# Reshaping a minibinder against a bacterial dTTP/UTP pyrophosphatase

The target was a bacterial dTTP/UTP pyrophosphatase: MMRLILASGSPRRVELLKTLADVFEVIPSDIEEVFNLDLPEIGDQVSDLAAQKALAVAQVQTDDCLVIGADTIVYLEQCVLGKPHHDSEAERMLKALSGQWHEVITGVALVRRHAGQFSQQLGHAVSRVKMRDITLAEITAYVQTKEPLDKAGAYAIQGGAGAFVEEIQGSYENIVGLPLDLLAKMLSADPA

The starting design was a 63-residue minibinder: MKISPKHIKKAVAFAKSKKGYFFRMWFELFPDLSAEELRELMRFVNSLSDEELEELEKKYENQ

Structure prediction before any mutation:
Amino acid sequence: MMRLILASGSPRRVELLKTLADVFEVIPSDIEEVFNLDLPEIGDQVSDLAAQKALAVAQVQTDDCLVIGADTIVYLEQCVLGKPHHDSEAERMLKALSGQWHEVITGVALVRRHAGQFSQQLGHAVSRVKMRDITLAEITAYVQTKEPLDKAGAYAIQGGAGAFVEEIQGSYENIVGLPLDLLAKMLSADPA
Amino acid sequence: MKISPKHIKKAVAFAKSKKGYFFRMWFELFPDLSAEELRELMRFVNSLSDEELEELEKKYENQ
Repeated sequence: MMRLILASGSPRRVELLKTLADVFEVIPSDIEEVFNLDLPEIGDQVSDLAAQKALAVAQVQTDDCLVIGADTIVYLEQCVLGKPHHDSEAERMLKALSGQWHEVITGVALVRRHAGQFSQQLGHAVSRVKMRDITLAEITAYVQTKEPLDKAGAYAIQGGAGAFVEEIQGSYENIVGLPLDLLAKMLSADPA
Repeated sequence: MKISPKHIKKAVAFAKSKKGYFFRMWFELFPDLSAEELRELMRFVNSLSDEELEELEKKYENQ
């Protein structure tokens, strides 16, 4: 059996992958995350970073494996909202998202190591999310939970920010961090 | 605070650079704007074509 490895430490991605695969390893990539801005499309930039994460893990293995990389961004007015460094940044992000549509884009990469050779598949999924108007008190209370500090765009839809969401178009699992329908198709297409 | 011609000039220059890619860089450049004002400035400038950005840059070049 070929080893399946998730190159992410995200508990949310681990739980999501369990719905598709019975057995896999979790080996976080721990690379400096740098987008290739020479790629003109945002989806290609995100899937490329997912590929960098998967490749970094695959390169240090000694046997055949299939490595899943993922990267998730929140995208508002053509800018990436990364993870906030501190509470005041989280508040600024949530205020900017309040009352607005934004995109959540997750890139997914499969990197196969077979007989010392590497090959890859790339994909990405886009979901659109509408936040209702969020009061300053609600933002303050949510930021105080510290949940925003390790989340793109300062929020987790499965967490306290679920109450802020007015409407979703596209995959919910993509917003959580791993587009399961896309990933299942990519795994099925992988020729071994 | 209302968006001024100086804000627009800085935003146009910033949008043409790769540094305008991340939201953090926008709010660091414009510490005087609210999150809502900054979002609206981003919406305006980032929706412009390269040609529109160059025309706007010419409009404000002596500001």

The site centred on the target loop containing E77, C79 and V80, flanked by F35 and L37 on one side and the helix carrying E89, R92 and A96 on the other. The binder met it with the loop around Y21 and its second and third helices.

All structures were modelled, and every verdict on binding is a prediction drawn from them, not a measurement. Each trial was compared with the parent sequence, the best design up to that point.

## The second and third helices

In trial 1, incorporating F23L, F27M and A35G was predicted to boost affinity. In the second helix, L23 kept the backbone hydrogen bond to target V80 and the packing on L81 and M93, but left A96. M27 still lay against target E89 and R92 and added a backbone hydrogen bond to R92. In the third helix, G35 only grazed the target, while binder R39 gained a bond to the backbone of target S98. Smaller side chains may have let the helices settle closer. All three replacements were carried forward.

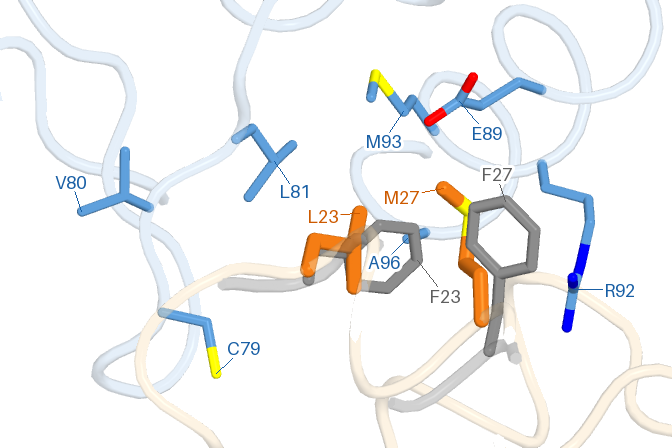
F23L and F27M near target L81, E89, R92 and M93, with old side chains gray, new ones orange and target residues blue. Only one of the repeated predictions is pictured each time, with dashes for its possible hydrogen bonds; the description keeps to bonds found in a majority of the models.

In trial 2, the R24M, R39H and N46Q variant was judged likely to bind far less avidly than the parent sequence. It could not be placed reliably on the target. Binder R24 had formed a salt bridge with target E89, R39 had hydrogen-bonded to the backbone of K95, A96 and S98, and N46 to that of E77. Histidine lacks arginine's reach, one plausible cause among the three changes.

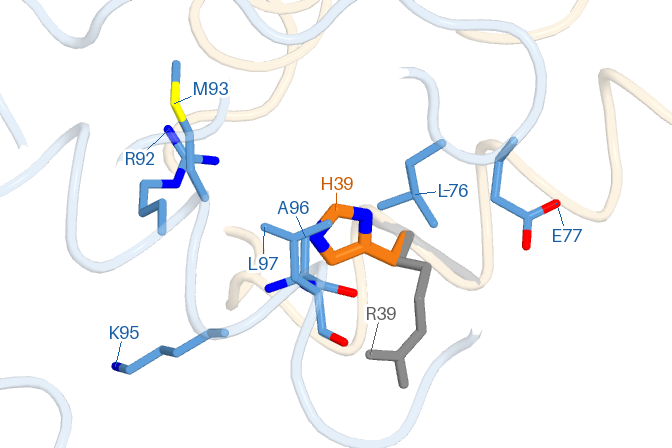
R39H near target K95 and A96, with the variant laid onto the earlier design's pose.

## The loop along target V80

Trial 3 assessed Y21K, E28K and S47P, and predicted binding was stronger than that of the parent sequence. Y21 had rested on target L37 and paired with the V80 backbone. K21 did both, and also packed on V80 and hydrogen-bonded to Q45, as suits a long hydrocarbon stem with a polar tip. Position 28 made no lasting contact either way, and P47 merely brushed target Q78. Credit could not be apportioned, and all three joined the parent sequence.

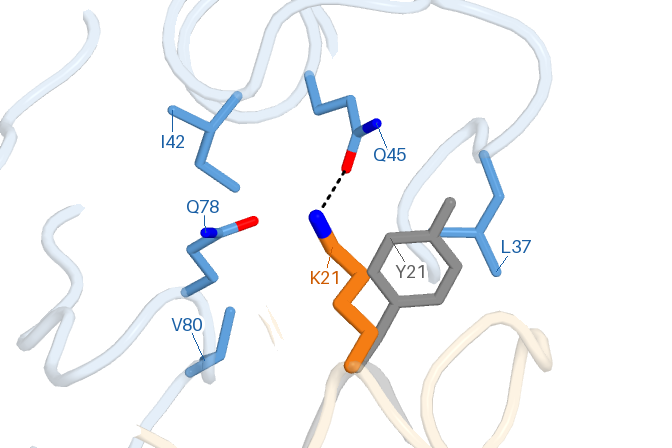
Y21K beside target L37, Q45 and V80.

Trial 4 brought K21A, F22H and L23F, and the predicted verdict was neutral for binding. A21 retained only the backbone bond to target V80, while H22 packed on F35 and V80 as the phenylalanine had. The larger F23 reached further, to target C79, R92 and A96, but binder W26 lost C79. Gains and losses may have cancelled, and the parent sequence stayed.

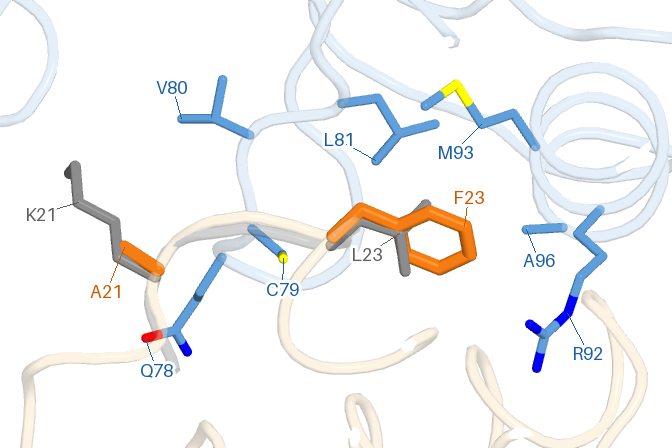
L23F and K21A around target V80, L81 and M93.

## The helices and adjoining loops

In trial 5, incorporating R24M and L33E was predicted to reduce affinity. M24 packed on target E89 and M93, but could reproduce neither arginine's salt bridge with E89 nor its hydrogen bonds to H85 and the K83 backbone. E33, in the loop before the third helix, preserved the backbone bond to target R92. Binder L23 also lost target M93, and R39 lost S98, so the cost may have come partly from a shifted fit.

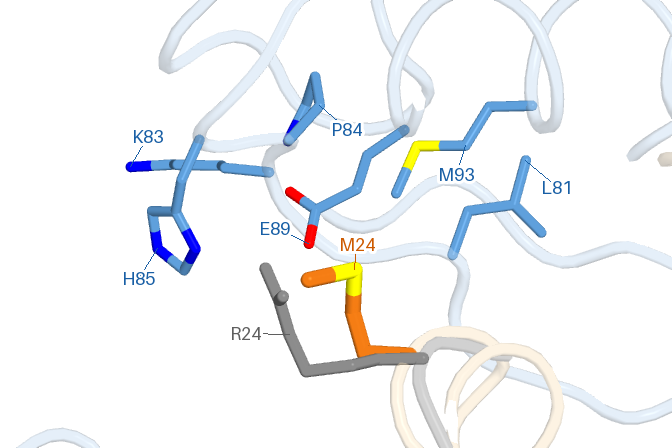
R24M among target K83, H85, E89 and M93.

In trial 6, the F22N, L38V and R39E variant was expected to bind far less avidly, and no dependable complex emerged. F22 had covered target F35 and V80, a greasy patch ill suited to asparagine, whereas L38 had scarcely met R92. Glutamate at 39 cannot donate hydrogen bonds to backbone carbonyls as arginine does, and would probably be repelled by them.

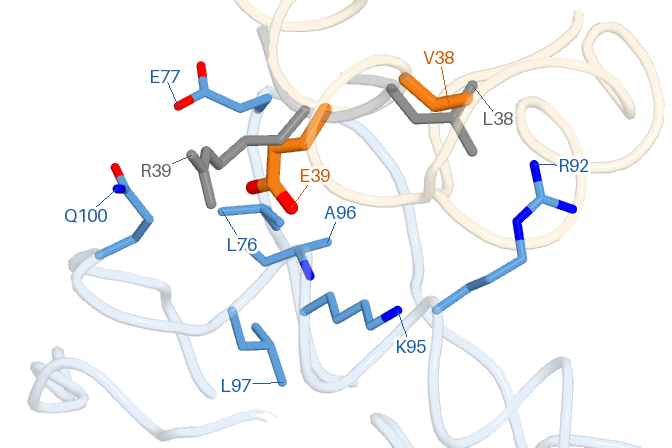
R39E and L38V near target R92, K95 and A96, with the variant laid onto the earlier design's pose.

Trial 7 assessed K21L, L23A and R24S, and predicted binding was on par with the parent sequence, which was retained. L21 packed on target F35 and V80, A23 still touched L81, and both kept their backbone bonds to V80. S24 gave up arginine's polar network and only skimmed target E89. That network was therefore dispensable in this combination, so its loss alone may not explain trial 5.

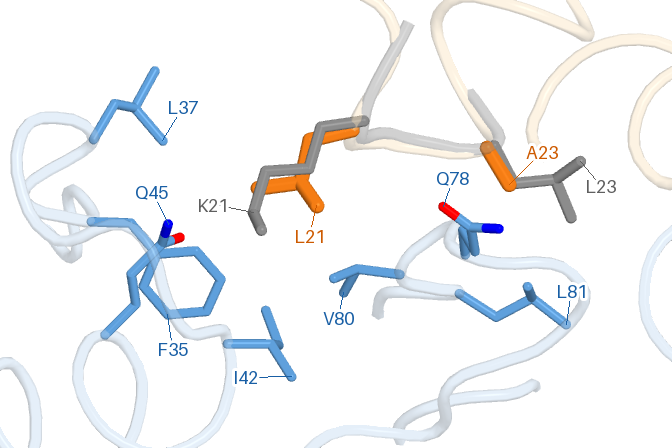
K21L and L23A beside target F35, V80 and L81.

Trial 8 brought M27D, E36Y and R43H, and the predicted verdict was strongly destabilizing for binding. The model found no convincing pose. M27 had packed on target E89 and R92, E36 had touched K95, and R43 had formed a salt bridge with E77 and a hydrogen bond to Q100. Aspartate would put a negative charge near E89, and the short, mostly neutral histidine would probably forfeit the bridge.

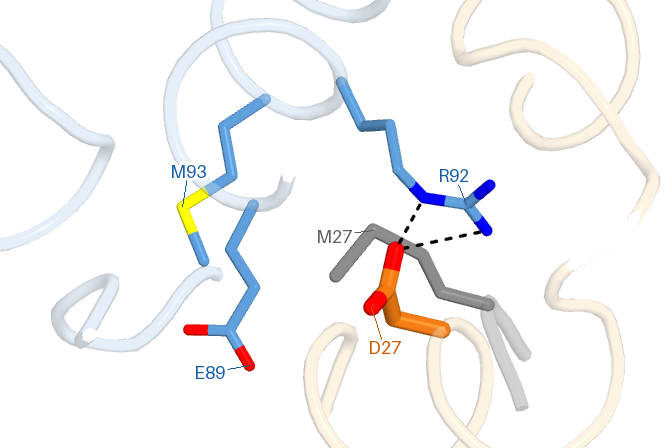
M27D beside target E89, R92 and M93.

## The binder's framework and the contacts around target E77

In trial 9, incorporating F14L and F30L was predicted to boost affinity. Position 14, in the first helix, had no consistent target contact with either side chain, and loop position 30 kept its backbone bond to target R92. Elsewhere, binder K18 gained a salt bridge with target D38 and F22 reached L37, while L23 lost M93. The benefit was presumably indirect, perhaps through repacking within the binder. Both replacements were carried forward.

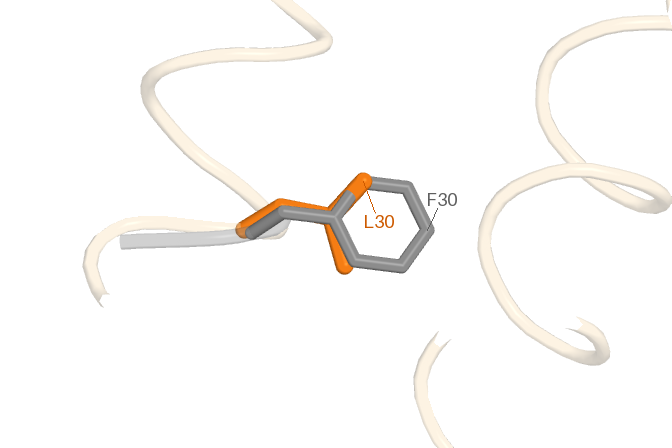
F30L, with no target residue close enough to be drawn.

In trial 10, the R39Q and R43N variant was judged likely to bind far less avidly. Q39 hydrogen-bonded to target E77 and Q100 instead of the backbone of K95, A96 and S98. N43 still touched target E77, but lost the salt bridge and the bond to Q100. With only these arginines changed, the result suggested that at least one supplied reach or charge that a neutral amide could not.

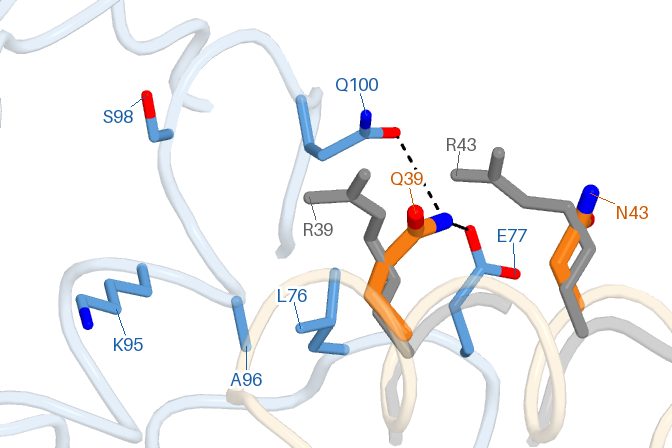
R39Q and R43N among target E77, A96, S98 and Q100.

Trial 11 assessed L30I, L33K and R43Y, and predicted binding was far weaker, with no trustworthy placement on the target. Binder L30 and L33 had bonded to target R92 through their backbones, so new side chains there might have acted by reshaping the loop. Tyrosine at 43 could not offer target E77 a positive partner.

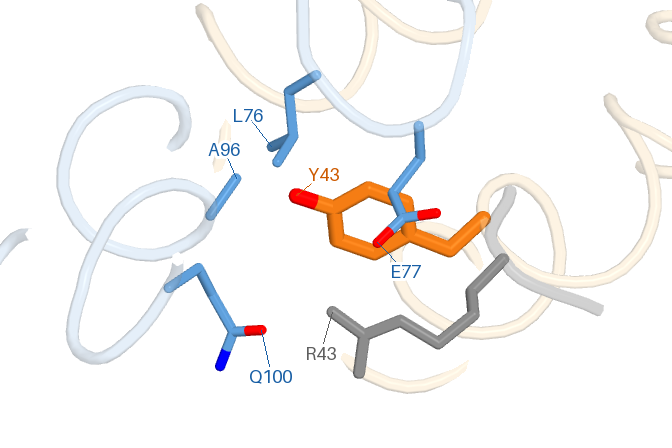
R43Y near target E77 and Q100, with the variant laid onto the earlier design's pose.

## The second helix and its flanking loops

Trial 12 brought K21Y, F22M and M27Q, and the predicted verdict was strongly destabilizing for binding. The complex could not be modelled with confidence. Tyrosine had occupied position 21 in the starting design, making it a less obvious culprit. M22 removed the ring that had covered target F35, L37 and V80, and Q27 put a polar amide where methionine had packed on E89 and R92.

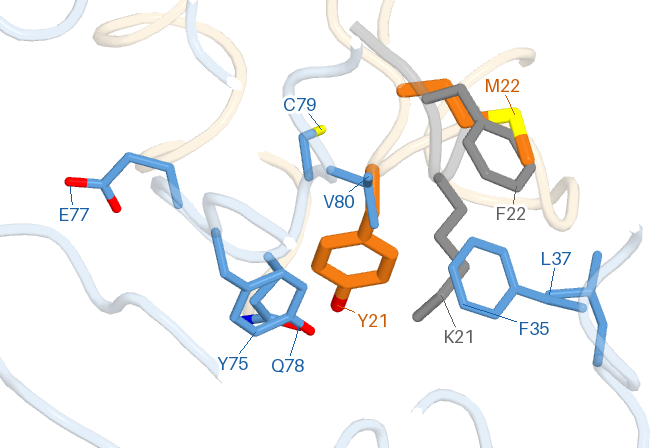
K21Y and F22M near target F35, L37 and V80, with the variant laid onto the earlier design's pose.

In trial 13, incorporating K21Y, L23Y and N46L was predicted to reduce affinity sharply. Both tyrosines extended their packing, Y21 to target I42 and Q45, and Y23 to C79 and M93. However, L46 could not make asparagine's hydrogen bond to the target E77 backbone, and binder F22, W26 and R39 lost V80, C79 and S98, respectively. The added bulk may have displaced useful neighbours.

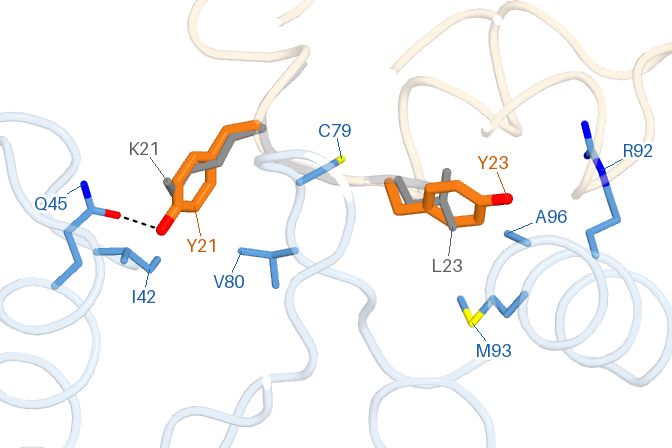
K21Y and L23Y among target I42, Q45, C79 and M93.

In trial 14, the G20K and L33Y variant was expected to bind less avidly. Position 20 still only grazed target C79, and position 33 kept its backbone bond to R92, so local contacts did not explain the decline. Binder F22, W26 and R39 lost the same contacts as in trial 13, hinting that an altered loop had shifted the fit.

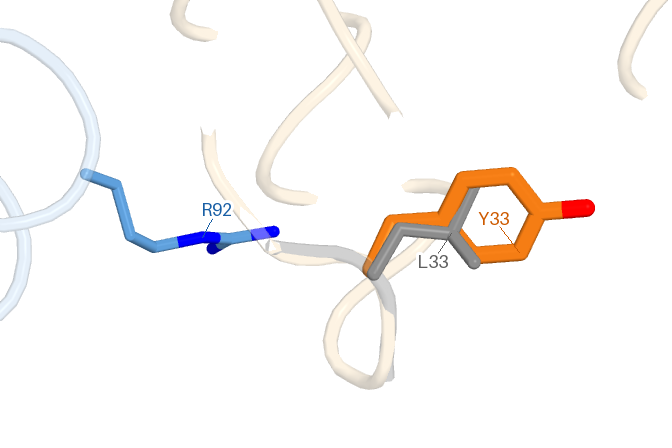
L33Y beside target R92.

Trial 15 assessed K18Y, R24S and M27Q, and predicted binding was far weaker, again without a credible pose. Tyrosine could not maintain the salt bridge from binder K18 to target D38, and glutamine again replaced the methionine lying on E89 and R92. Since R24S had been tolerated in trial 7, suspicion fell more on the other two replacements.

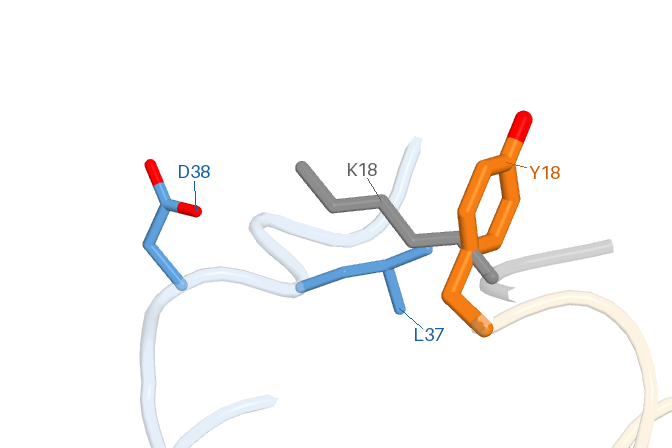
K18Y near target L37 and D38, with the variant laid onto the earlier design's pose.

## The interface as a whole

The best design came from trial 9 and combined F14L, Y21K, F23L, F27M, E28K, F30L, A35G and S47P. It had a confidently modelled interface and was predicted to bind far better than the start.

Its sequence was: MKISPKHIKKAVALAKSKKGKFLRMWMKLLPDLSGEELRELMRFVNPLSDEELEELEKKYENQ

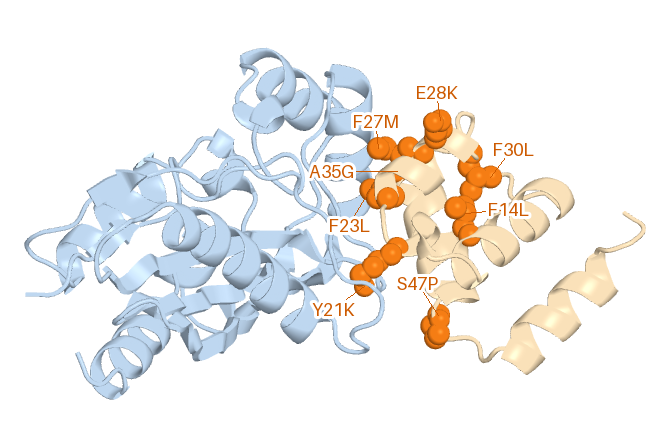
The final complex, with the target pale blue, the binder pale orange and side chains that differ from the start as orange spheres.

The predictions favored arginine at binder position 39, facing the backbone of target K95, A96 and S98, and at 43, facing E77. They also favored methionine at 27 against target E89 and R92, and a ring at 22 over F35 and V80. Every variant that departed from these choices in the improved designs fared far worse, although always with other replacements alongside.

Binder positions 21 and 23 paired with target V80 through their backbones and accepted varied side chains, with lysine and leucine in the best design. R24 suited target E89 but was not always needed. K18 opposite target D38 and N46 beside the E77 backbone seemed worth keeping, as did G20 and L33 in the loops. Above all, the predictions argued against giving up the third helix's arginines, placing polar residues at 27, or adding bulk that gained contacts at its neighbours' expense.